Client: The target is a plasmid stabilization protein from Bacteroidota: MVNNHFKVIWARKATEQLKQAYLYIRKDSFQNAEKVRKEILEATEKLAVNPELNPPDKYKINNDNSFRAFELFRYRVSYKITNAEVIIVRIRHTSMSPKNY

The starting binder is this nanobody, numbered sequentially along its chain: DVQLVESGGGLVQPGGSLRLSCAASGFTLSTKATGWFRQAPGKEREFIGAITGNGGIIYYAISERGRFTISRDNSKNTLYLQMNSLRPEDTAVYYCAAANRGLGVYFLDEDYAYWGQGTLVTVSS

A model of the two together, with the target as the first chain:
Amino acid sequence: MVNNHFKVIWARKATEQLKQAYLYIRKDSFQNAEKVRKEILEATEKLAVNPELNPPDKYKINNDNSFRAFELFRYRVSYKITNAEVIIVRIRHTSMSPKNY
Amino acid sequence: DVQLVESGGGLVQPGGSLRLSCAASGFTLSTKATGWFRQAPGKEREFIGAITGNGGIIYYAISERGRFTISRDNSKNTLYLQMNSLRPEDTAVYYCAAANRGLGVYFLDEDYAYWGQGTLVTVSS
């Protein structure tokens, strides 16, 4: 069983979105900002073993089931499954207007 | 004790490539998140990307078209930054940095406890 581990890659947009979310939360609570950052990261690490853990992302246009999403702490995290990689592509707060991509 | 030493900087023409190395001593790279920053003259230090201690997650902040690749060789305890298709705006001092923890997204200067001295990259014709 040589292919039971995917590399998790954070794309530039997703990294910037997590940074902005972290800084936004931190204005009100350093402790909560750290918790949210840590738990989102831990959730994405689990995708290395089980990338199909979450359902297809309903906001992805023409999705061939390779784009998946989960929600945590009122953030929706979207990712793409490729041959050997899980690419974190988008993070949006659930209170924002939904946008297709 | 804990040291990070960057190398591989230099003068390169636009469109060229460089591979930066960051040799770590005093700790094992697999125990800490490590990453790259750069600072152009007169500008704030800029996060480029990082890799977690277990190597399972790589973060990129400025490498839009895959021009920059972060990798690590645990047997040599060395972090790498491969830079391709270099442009004059990539001219900067490049820093390697290590956090105290192996987990977390480390996109702020304050997240990093250890820093190298930097290596200058100049992209000019």
């Amino acid at each position: 069983m040589v292919n039971n581990h995917f590399k998790v890659i954070w794309a530039r947009k997703a990294t910037e979105q997590l940074k902005q979310a972290y800084l936004y939360i931190r204005k009100d609570s350093f402790q909560n900002a750290e918790k949210v950052r840590k738990e989102i990261l831990e959730a994405t690490e689990k995708l290395a073993v089980n990338p199909e853990l979450n359902p297809p992302d309903k906001y992805k246009i023409n999705n061939d089931n390779s784009f998946r999403a989960f929600e945590l702490f009122r953030y929706r995290v979207s990712y793409k499954i490729t041959n050997a990689e899980v690419i974190i592509v988008r993070i949006r707060h659930t209170s924002m207007s939904p946008k297709n991509y | 004790d804990v040291q990070l030493v960057e190398s591989g900087g230099g003068l390169v023409q636009p469109g060229g490539s460089l591979r930066l190395s960051c040799a770590a001593s005093g700790f094992t790279l697999s125990t800490k998140a490590t990453g790259w920053f750069r600072q152009a003259p007169g500008k704030e230090r800029e996060f480029i990307g990082a890799i977690t201690g277990n190597g399972g997650i790589i973060y990129y902040a400025i490498s839009e078209r895959g021009r920059f690749t972060i990798s690590r060789d645990n047997s040599k305890n060395t972090l790498y930054l491969q830079m391709n298709s270099l442009r004059p705006e990539d001219t900067a001092v490049y820093y390697c940095a290590a956090a105290n923890r192996g987990l977390g997204v480390y996109f702020l200067d304050e997240d990093y406890a250890y820093w190298g001295q930097g290596t200058l990259v100049t992209v000019s014709s």

Consultant: All structures and binding outcomes here are computed, not measured.

Client: What does Leu103Tyr do? The binder's Leu103, in CDR3, only grazes target Glu45.

Consultant: Computed binding stays about level, so the starting design remains the parent. The tyrosine rests against target Lys38 and the binder shifts, picking up side-chain contacts elsewhere but losing backbone hydrogen bonds from CDR2 to target Val8 and Trp10. These changes may offset each other.

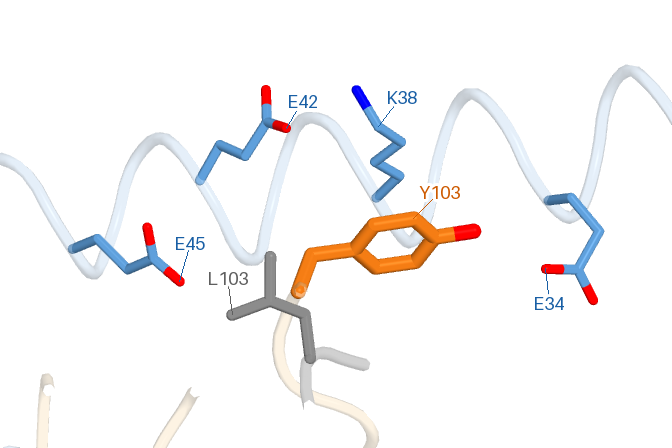
Leu103Tyr is shown with the old side chain in gray, the new one in orange, and target Glu34, Lys38, Glu42 and Glu45 in blue. In every panel, a dashed line is a polar contact in that particular model; a bond that most other predictions lack is treated as absent in the text.

Client: What about Gly56Glu, Tyr59Trp and Arg101Glu together? In CDR2, Gly56 pairs its backbone with target Val8, and Tyr59 touches target Trp10 and Leu41. In CDR3, Arg101 sits near the target's similarly charged Arg37.

Consultant: The mutant is about equal by the score, and the parent stays. Glu56 keeps the backbone bond and adds a hydrogen bond to target His5, Trp59 also reaches target Thr15, and Glu101 has no lasting partner. Removing a repulsion looks helpful, but the contacts do not explain why no gain follows.

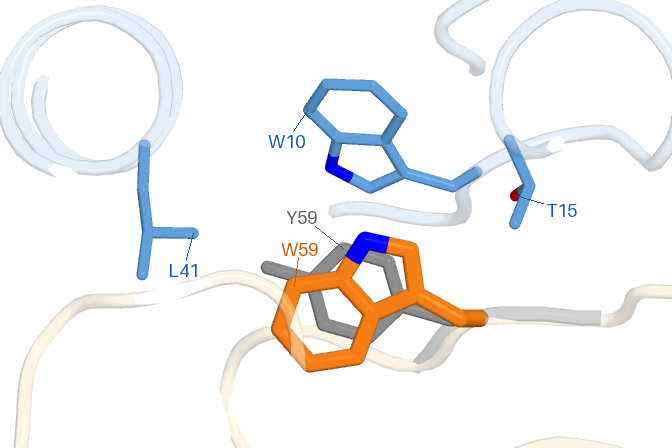
Tyr59Trp is shown with target Trp10, Thr15 and Leu41.

Client: How do Tyr59Phe, Leu108Phe and Asp111Arg fare? Tyr59 lies against target Trp10 and Leu41, while in CDR3 Leu108 meets target Tyr22 and Asp111 forms a salt bridge with target Arg37.

Consultant: There is no clear predicted gain or loss, and the edits are not kept. The binder docks differently, with Phe59 on target Val8 and Glu45, and Phe108 on target Leu18, Lys19, Arg37 and Leu41. Arg111 pairs with target Glu34, though it lies near Arg37. This says little about how the original pose would tolerate these residues.

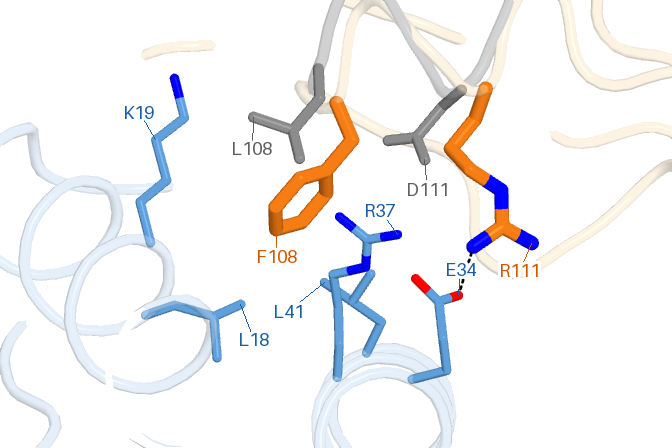
Leu108Phe and Asp111Arg are shown with target Leu18, Lys19, Glu34, Arg37 and Leu41, the parent overlaid on the mutant's pose.

Client: And Val105Leu? This CDR3 valine touches Leu18 and Leu41 on the target's helices, and its backbone hydrogen-bonds to target Arg37.

Consultant: It is predicted to stabilize the complex, and the mutant becomes the parent. Leu105 keeps those contacts and also reaches target Trp10, while binder Asn54 gains a hydrogen bond to target Glu45. The longer side chain probably fills the hydrophobic space between the target's strand and helices more fully.

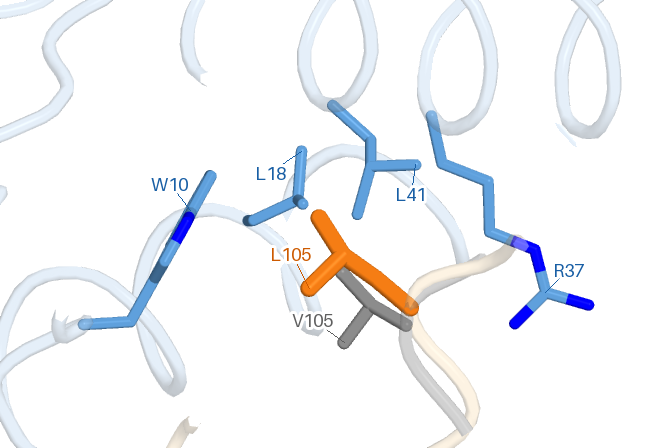
Val105Leu is shown with target Trp10, Leu18, Arg37 and Leu41.

Client: What happens with Leu105Val, Leu108Val and Asp111Ile? Leu105 occupies that space, Leu108 touches target Tyr22 and Leu23, and Asp111 pairs with target Arg37.

Consultant: Computed binding goes down sharply, so the parent stands. No reliable pose emerges from which to read contacts. Shortening two hydrophobic side chains and removing a charge could all contribute, and their shares cannot be separated.

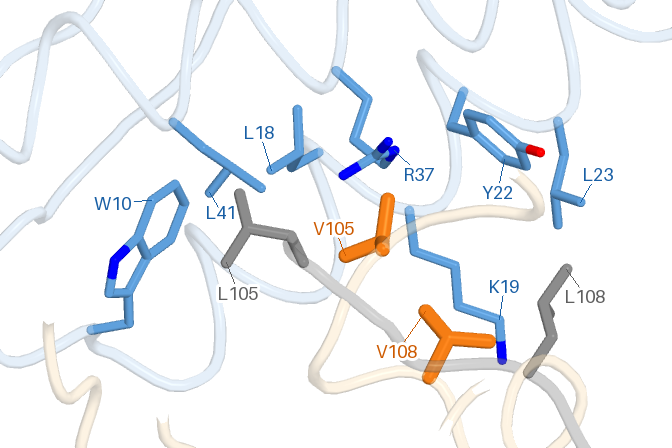
Leu105Val and Leu108Val are shown with target Trp10, Leu18, Tyr22, Leu23 and Leu41.

Client: Take Ile58Met, Phe107Lys and Leu108Thr. In CDR2, Ile58 touches target Lys7 and pairs its backbone with target Val8 and Trp10. In CDR3, Phe107 lies on target Leu18, Lys19 and Tyr22, and Leu108 on target Tyr22 and Leu23.

Consultant: This mutant is far inferior by the score and is set aside. Its placement on the target is uncertain. Putting charged and polar side chains against a largely hydrophobic helix face is a plausible cause, though the methionine may matter too.

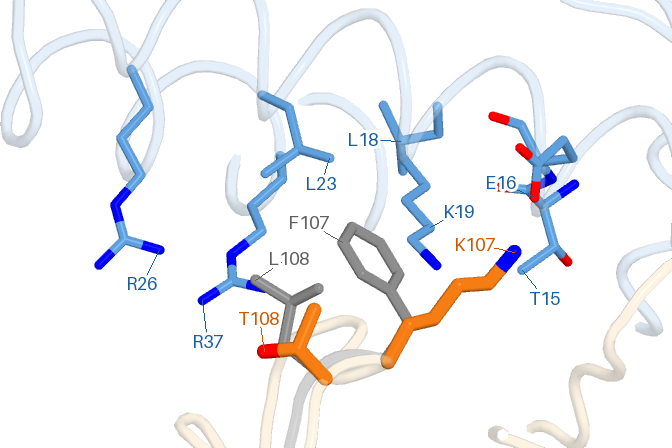
Phe107Lys and Leu108Thr are overlaid on the parent's pose, near target Thr15, Leu18, Lys19, Leu23 and Arg26.

Client: What of Gly56Val, Leu103Met and Phe107Tyr? In the parent, Gly56 bonds to the backbone of target Val8, Leu103 touches target Leu41, and Phe107 covers target Leu18, Lys19 and Tyr22.

Consultant: They give a predicted loss and are not carried forward. Val56 and Met103 each add contact with target Glu45. Tyr107 lies on target Thr15 and Lys19 and hydrogen-bonds to the helix backbone, but no longer packs against Leu18 and Tyr22. That may be a poor trade, although no single edit can be blamed.

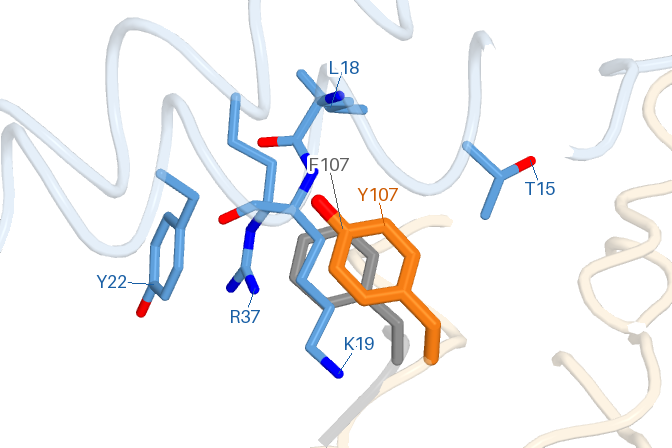
Phe107Tyr is shown with target Thr15, Leu18, Lys19, Tyr22 and Arg37.

Client: How does Glu110Leu compare? Glu110, in CDR3, makes a salt bridge with target Arg26.

Consultant: It is predicted to destabilize the complex greatly, so the glutamate stays. The mutant has no dependable docking. Leucine cannot balance the arginine's charge, which suggests that this salt bridge helps hold CDR3 against the helix.

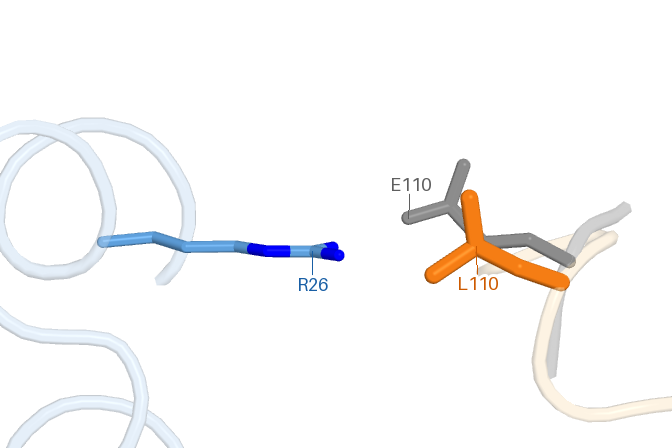
Glu110Leu is overlaid on the parent's pose, beside target Arg26.

Client: And Ile58Leu alone? Ile58 leans on target Lys7 while its backbone pairs with target Val8 and Trp10.

Consultant: Computed binding goes down, and the parent is unchanged. Leu58 still touches Lys7 but loses those backbone bonds. Binder Asn54 also lets go of target Glu45, and binder Ile57 of target Leu41. Isoleucine's branching near the backbone favors an extended strand, so with these neighbors leucine may hold the pairing less well.

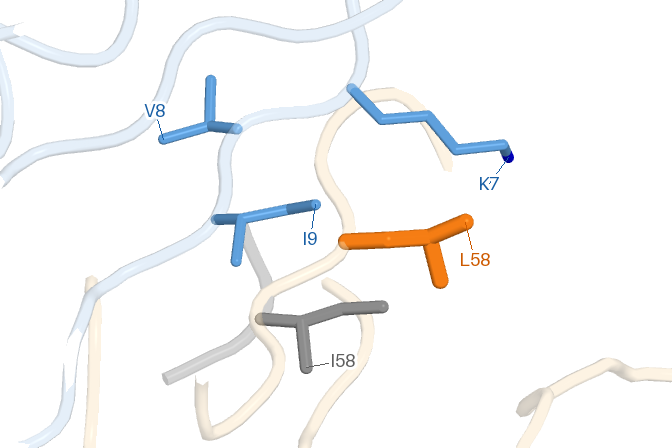
Ile58Leu is shown with target Lys7, Val8 and Ile9.

Client: What does Gly102Ala do? This CDR3 glycine has no persistent contact with the target.

Consultant: The mutant is superior by the score and becomes the parent, carrying Leu105 with it. Ala102 has no persistent contact either, so contacts do not explain the gain. Alanine allows fewer backbone shapes than glycine and may steady the loop.

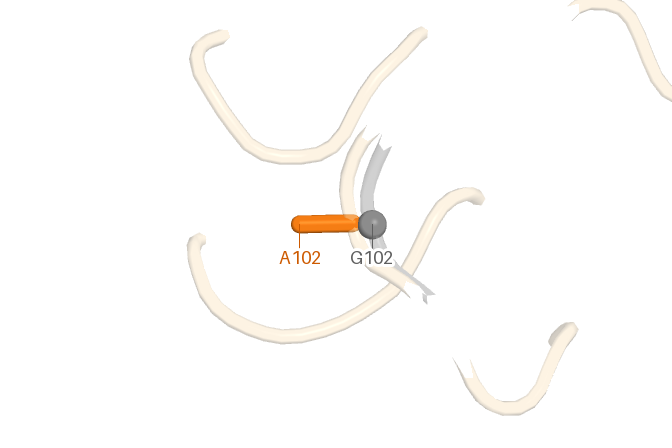
Gly102Ala is shown with no target residue near enough to draw.

Client: How about Asp111Phe, at the aspartate that pairs with target Arg37?

Consultant: That is a large predicted loss, and Asp111 is retained. No trustworthy pose results. A bulky, uncharged ring probably cannot make up for the salt bridge. The earlier mutant with arginine here held level, but it had another charged partner in another pose.

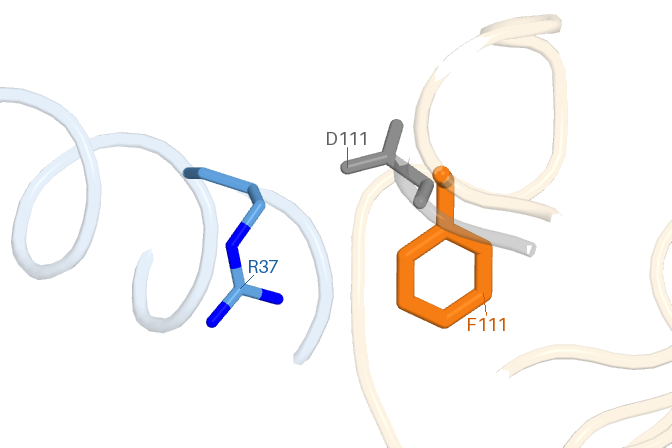
Asp111Phe is shown with target Arg37.

Client: And Leu105Asp? Leu105 now touches target Trp10, Leu18, Arg37 and Leu41, with its backbone bonded to Arg37.

Consultant: Computed binding falls steeply, so the leucine stays. The binder cannot be placed with confidence. Burying a carboxylate among hydrophobic residues probably costs more than the nearby arginine could repay.

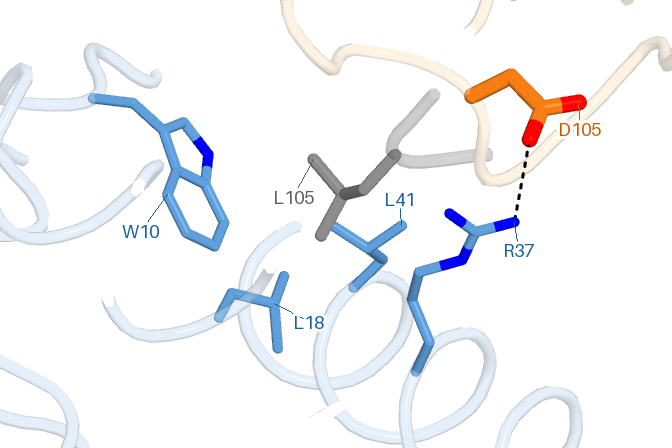
Leu105Asp is shown with target Trp10, Leu18, Arg37 and Leu41.

Client: What comes of Ile57Thr, Ile58Leu and Leu105Pro? In CDR2, Ile57 touches target Val8, Leu41 and Glu45, and Ile58 touches target Lys7 and pairs with the strand. Leu105 sits among target Trp10, Leu18, Arg37 and Leu41.

Consultant: Together they are predicted to destabilize the complex severely, and the parent is kept. All three new residues only brush the target. Binder Gly56 and Tyr60 lose their hydrogen bonds to target Val8 and Thr15, though binder Arg101 gains a salt bridge to target Glu34. Proline is short and restricts the backbone, so it may distort CDR3, but this mutant does not isolate it.

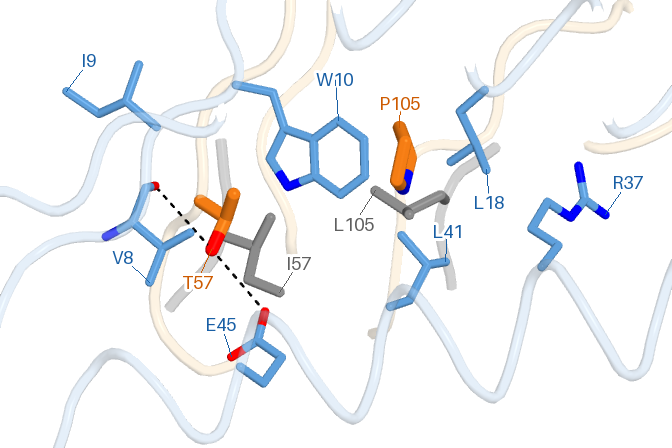
Leu105Pro and Ile57Thr are shown with target Val8, Trp10, Leu18, Arg37, Leu41 and Glu45.

Client: Where does Leu108Gln stand? Leu108, in CDR3, rests on Tyr22 and Leu23 of the target's helix.

Consultant: The predicted loss is large, so the parent keeps its leucine. The pose is too uncertain to give new contacts. Glutamine is similar in size but polar, which suggests that this patch needs a hydrophobic partner.

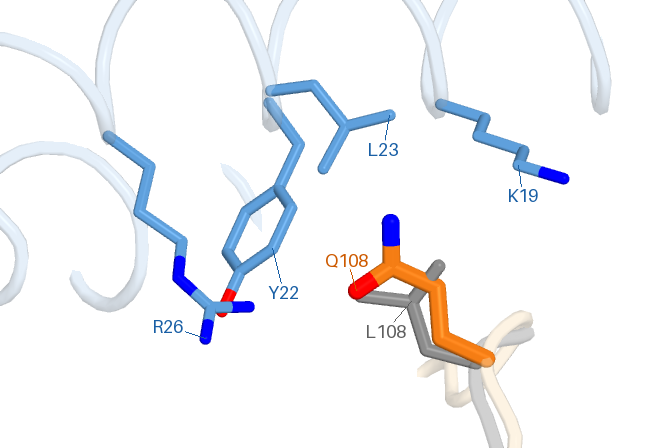
Leu108Gln is overlaid on the parent's pose, near target Lys19, Tyr22, Leu23 and Arg26.

Client: Consider Asn54Ser, Ile58Ala and Tyr59Leu, all in CDR2. Asn54 hydrogen-bonds to target Glu45, Ile58 runs along target Lys7, Val8 and Trp10, and Tyr59 rests on that same Trp10.

Consultant: By the score this mutant is far inferior, and it is dropped. Its binding geometry is unresolved. Every edit shrinks a side chain, so together they may remove too much support from the strand pairing.

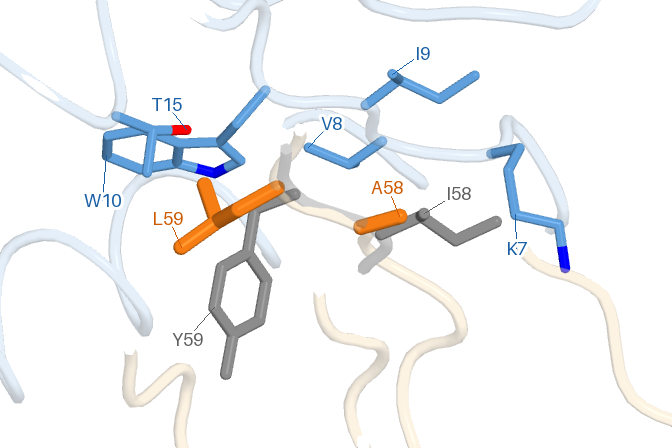
Ile58Ala and Tyr59Leu are overlaid on the parent's pose, near target Lys7, Val8, Ile9, Trp10 and Thr15.

Client: What about Gly56Val, Ile57Thr and Ile58Leu? Gly56 pairs with the backbone of target Val8, Ile57 touches target Val8, Leu41 and Glu45, and Ile58 leans on target Lys7 while pairing with Val8 and Trp10.

Consultant: Computed binding goes up greatly, and this mutant becomes the parent. The backbone pairing holds. Val56 adds contact with target Glu45, and Thr57 hydrogen-bonds to that glutamate while still touching target Val8 and Leu41. Leu58 now lies on target Ile9, and binder Thr52 reaches target Leu41. A hydroxyl plausibly suits the carboxylate better than isoleucine does, but no edit can take sole credit. Each also appears in an inferior mutant, so their effects seem to depend on the accompanying residues.

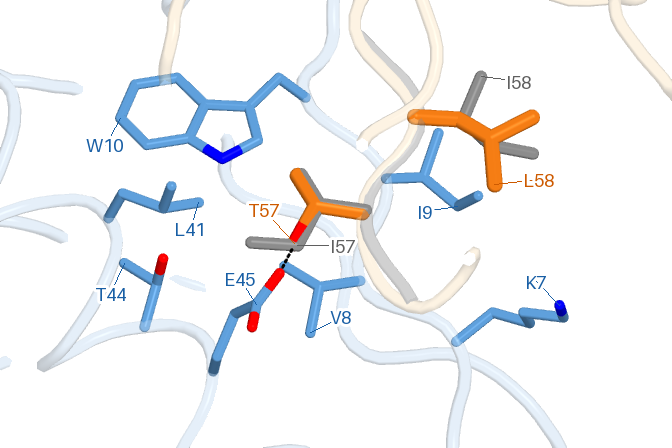
Ile57Thr and Ile58Leu are shown with target Lys7, Val8, Ile9, Trp10, Leu41 and Glu45.

Client: Which design is best overall?

Consultant: That last mutant, which is far superior to the start by the score. It carries Gly56Val, Ile57Thr, Ile58Leu, Gly102Ala and Val105Leu: DVQLVESGGGLVQPGGSLRLSCAASGFTLSTKATGWFRQAPGKEREFIGAITGNGVTLYYAISERGRFTISRDNSKNTLYLQMNSLRPEDTAVYYCAAANRALGLYFLDEDYAYWGQGTLVTVSS

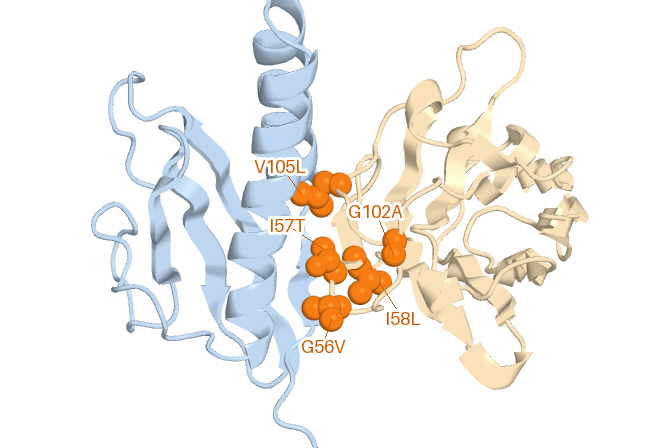
The final complex is shown with the target in pale blue, the binder in pale orange, and the side chains that differ from the start as orange spheres.

Client: So what does this target want from a binder?

Consultant: The predictions favor a strand that pairs with target Val8 and Trp10 through the backbone of binder positions 56, 58 and 60. Val56, Thr57 and Leu58 do best as a set, with Asn54 and Thr57 offering hydrogen bonds to target Glu45 and an aromatic residue at 59 against target Trp10.

In CDR3, they favor leucine at 105 among target Trp10, Leu18 and Leu41, with Phe107 and Leu108 on the helix face around target Tyr22. Acidic residues at 110 and 111 meet target Arg26 and Arg37, and alanine is preferred to glycine at 102 despite making no lasting contact.

They disfavor a buried acid at 105, a polar side chain at 108, hydrophobic replacements at 110 or 111, leucine at 58 without its neighboring edits, and shrinking positions 54, 58 and 59 together.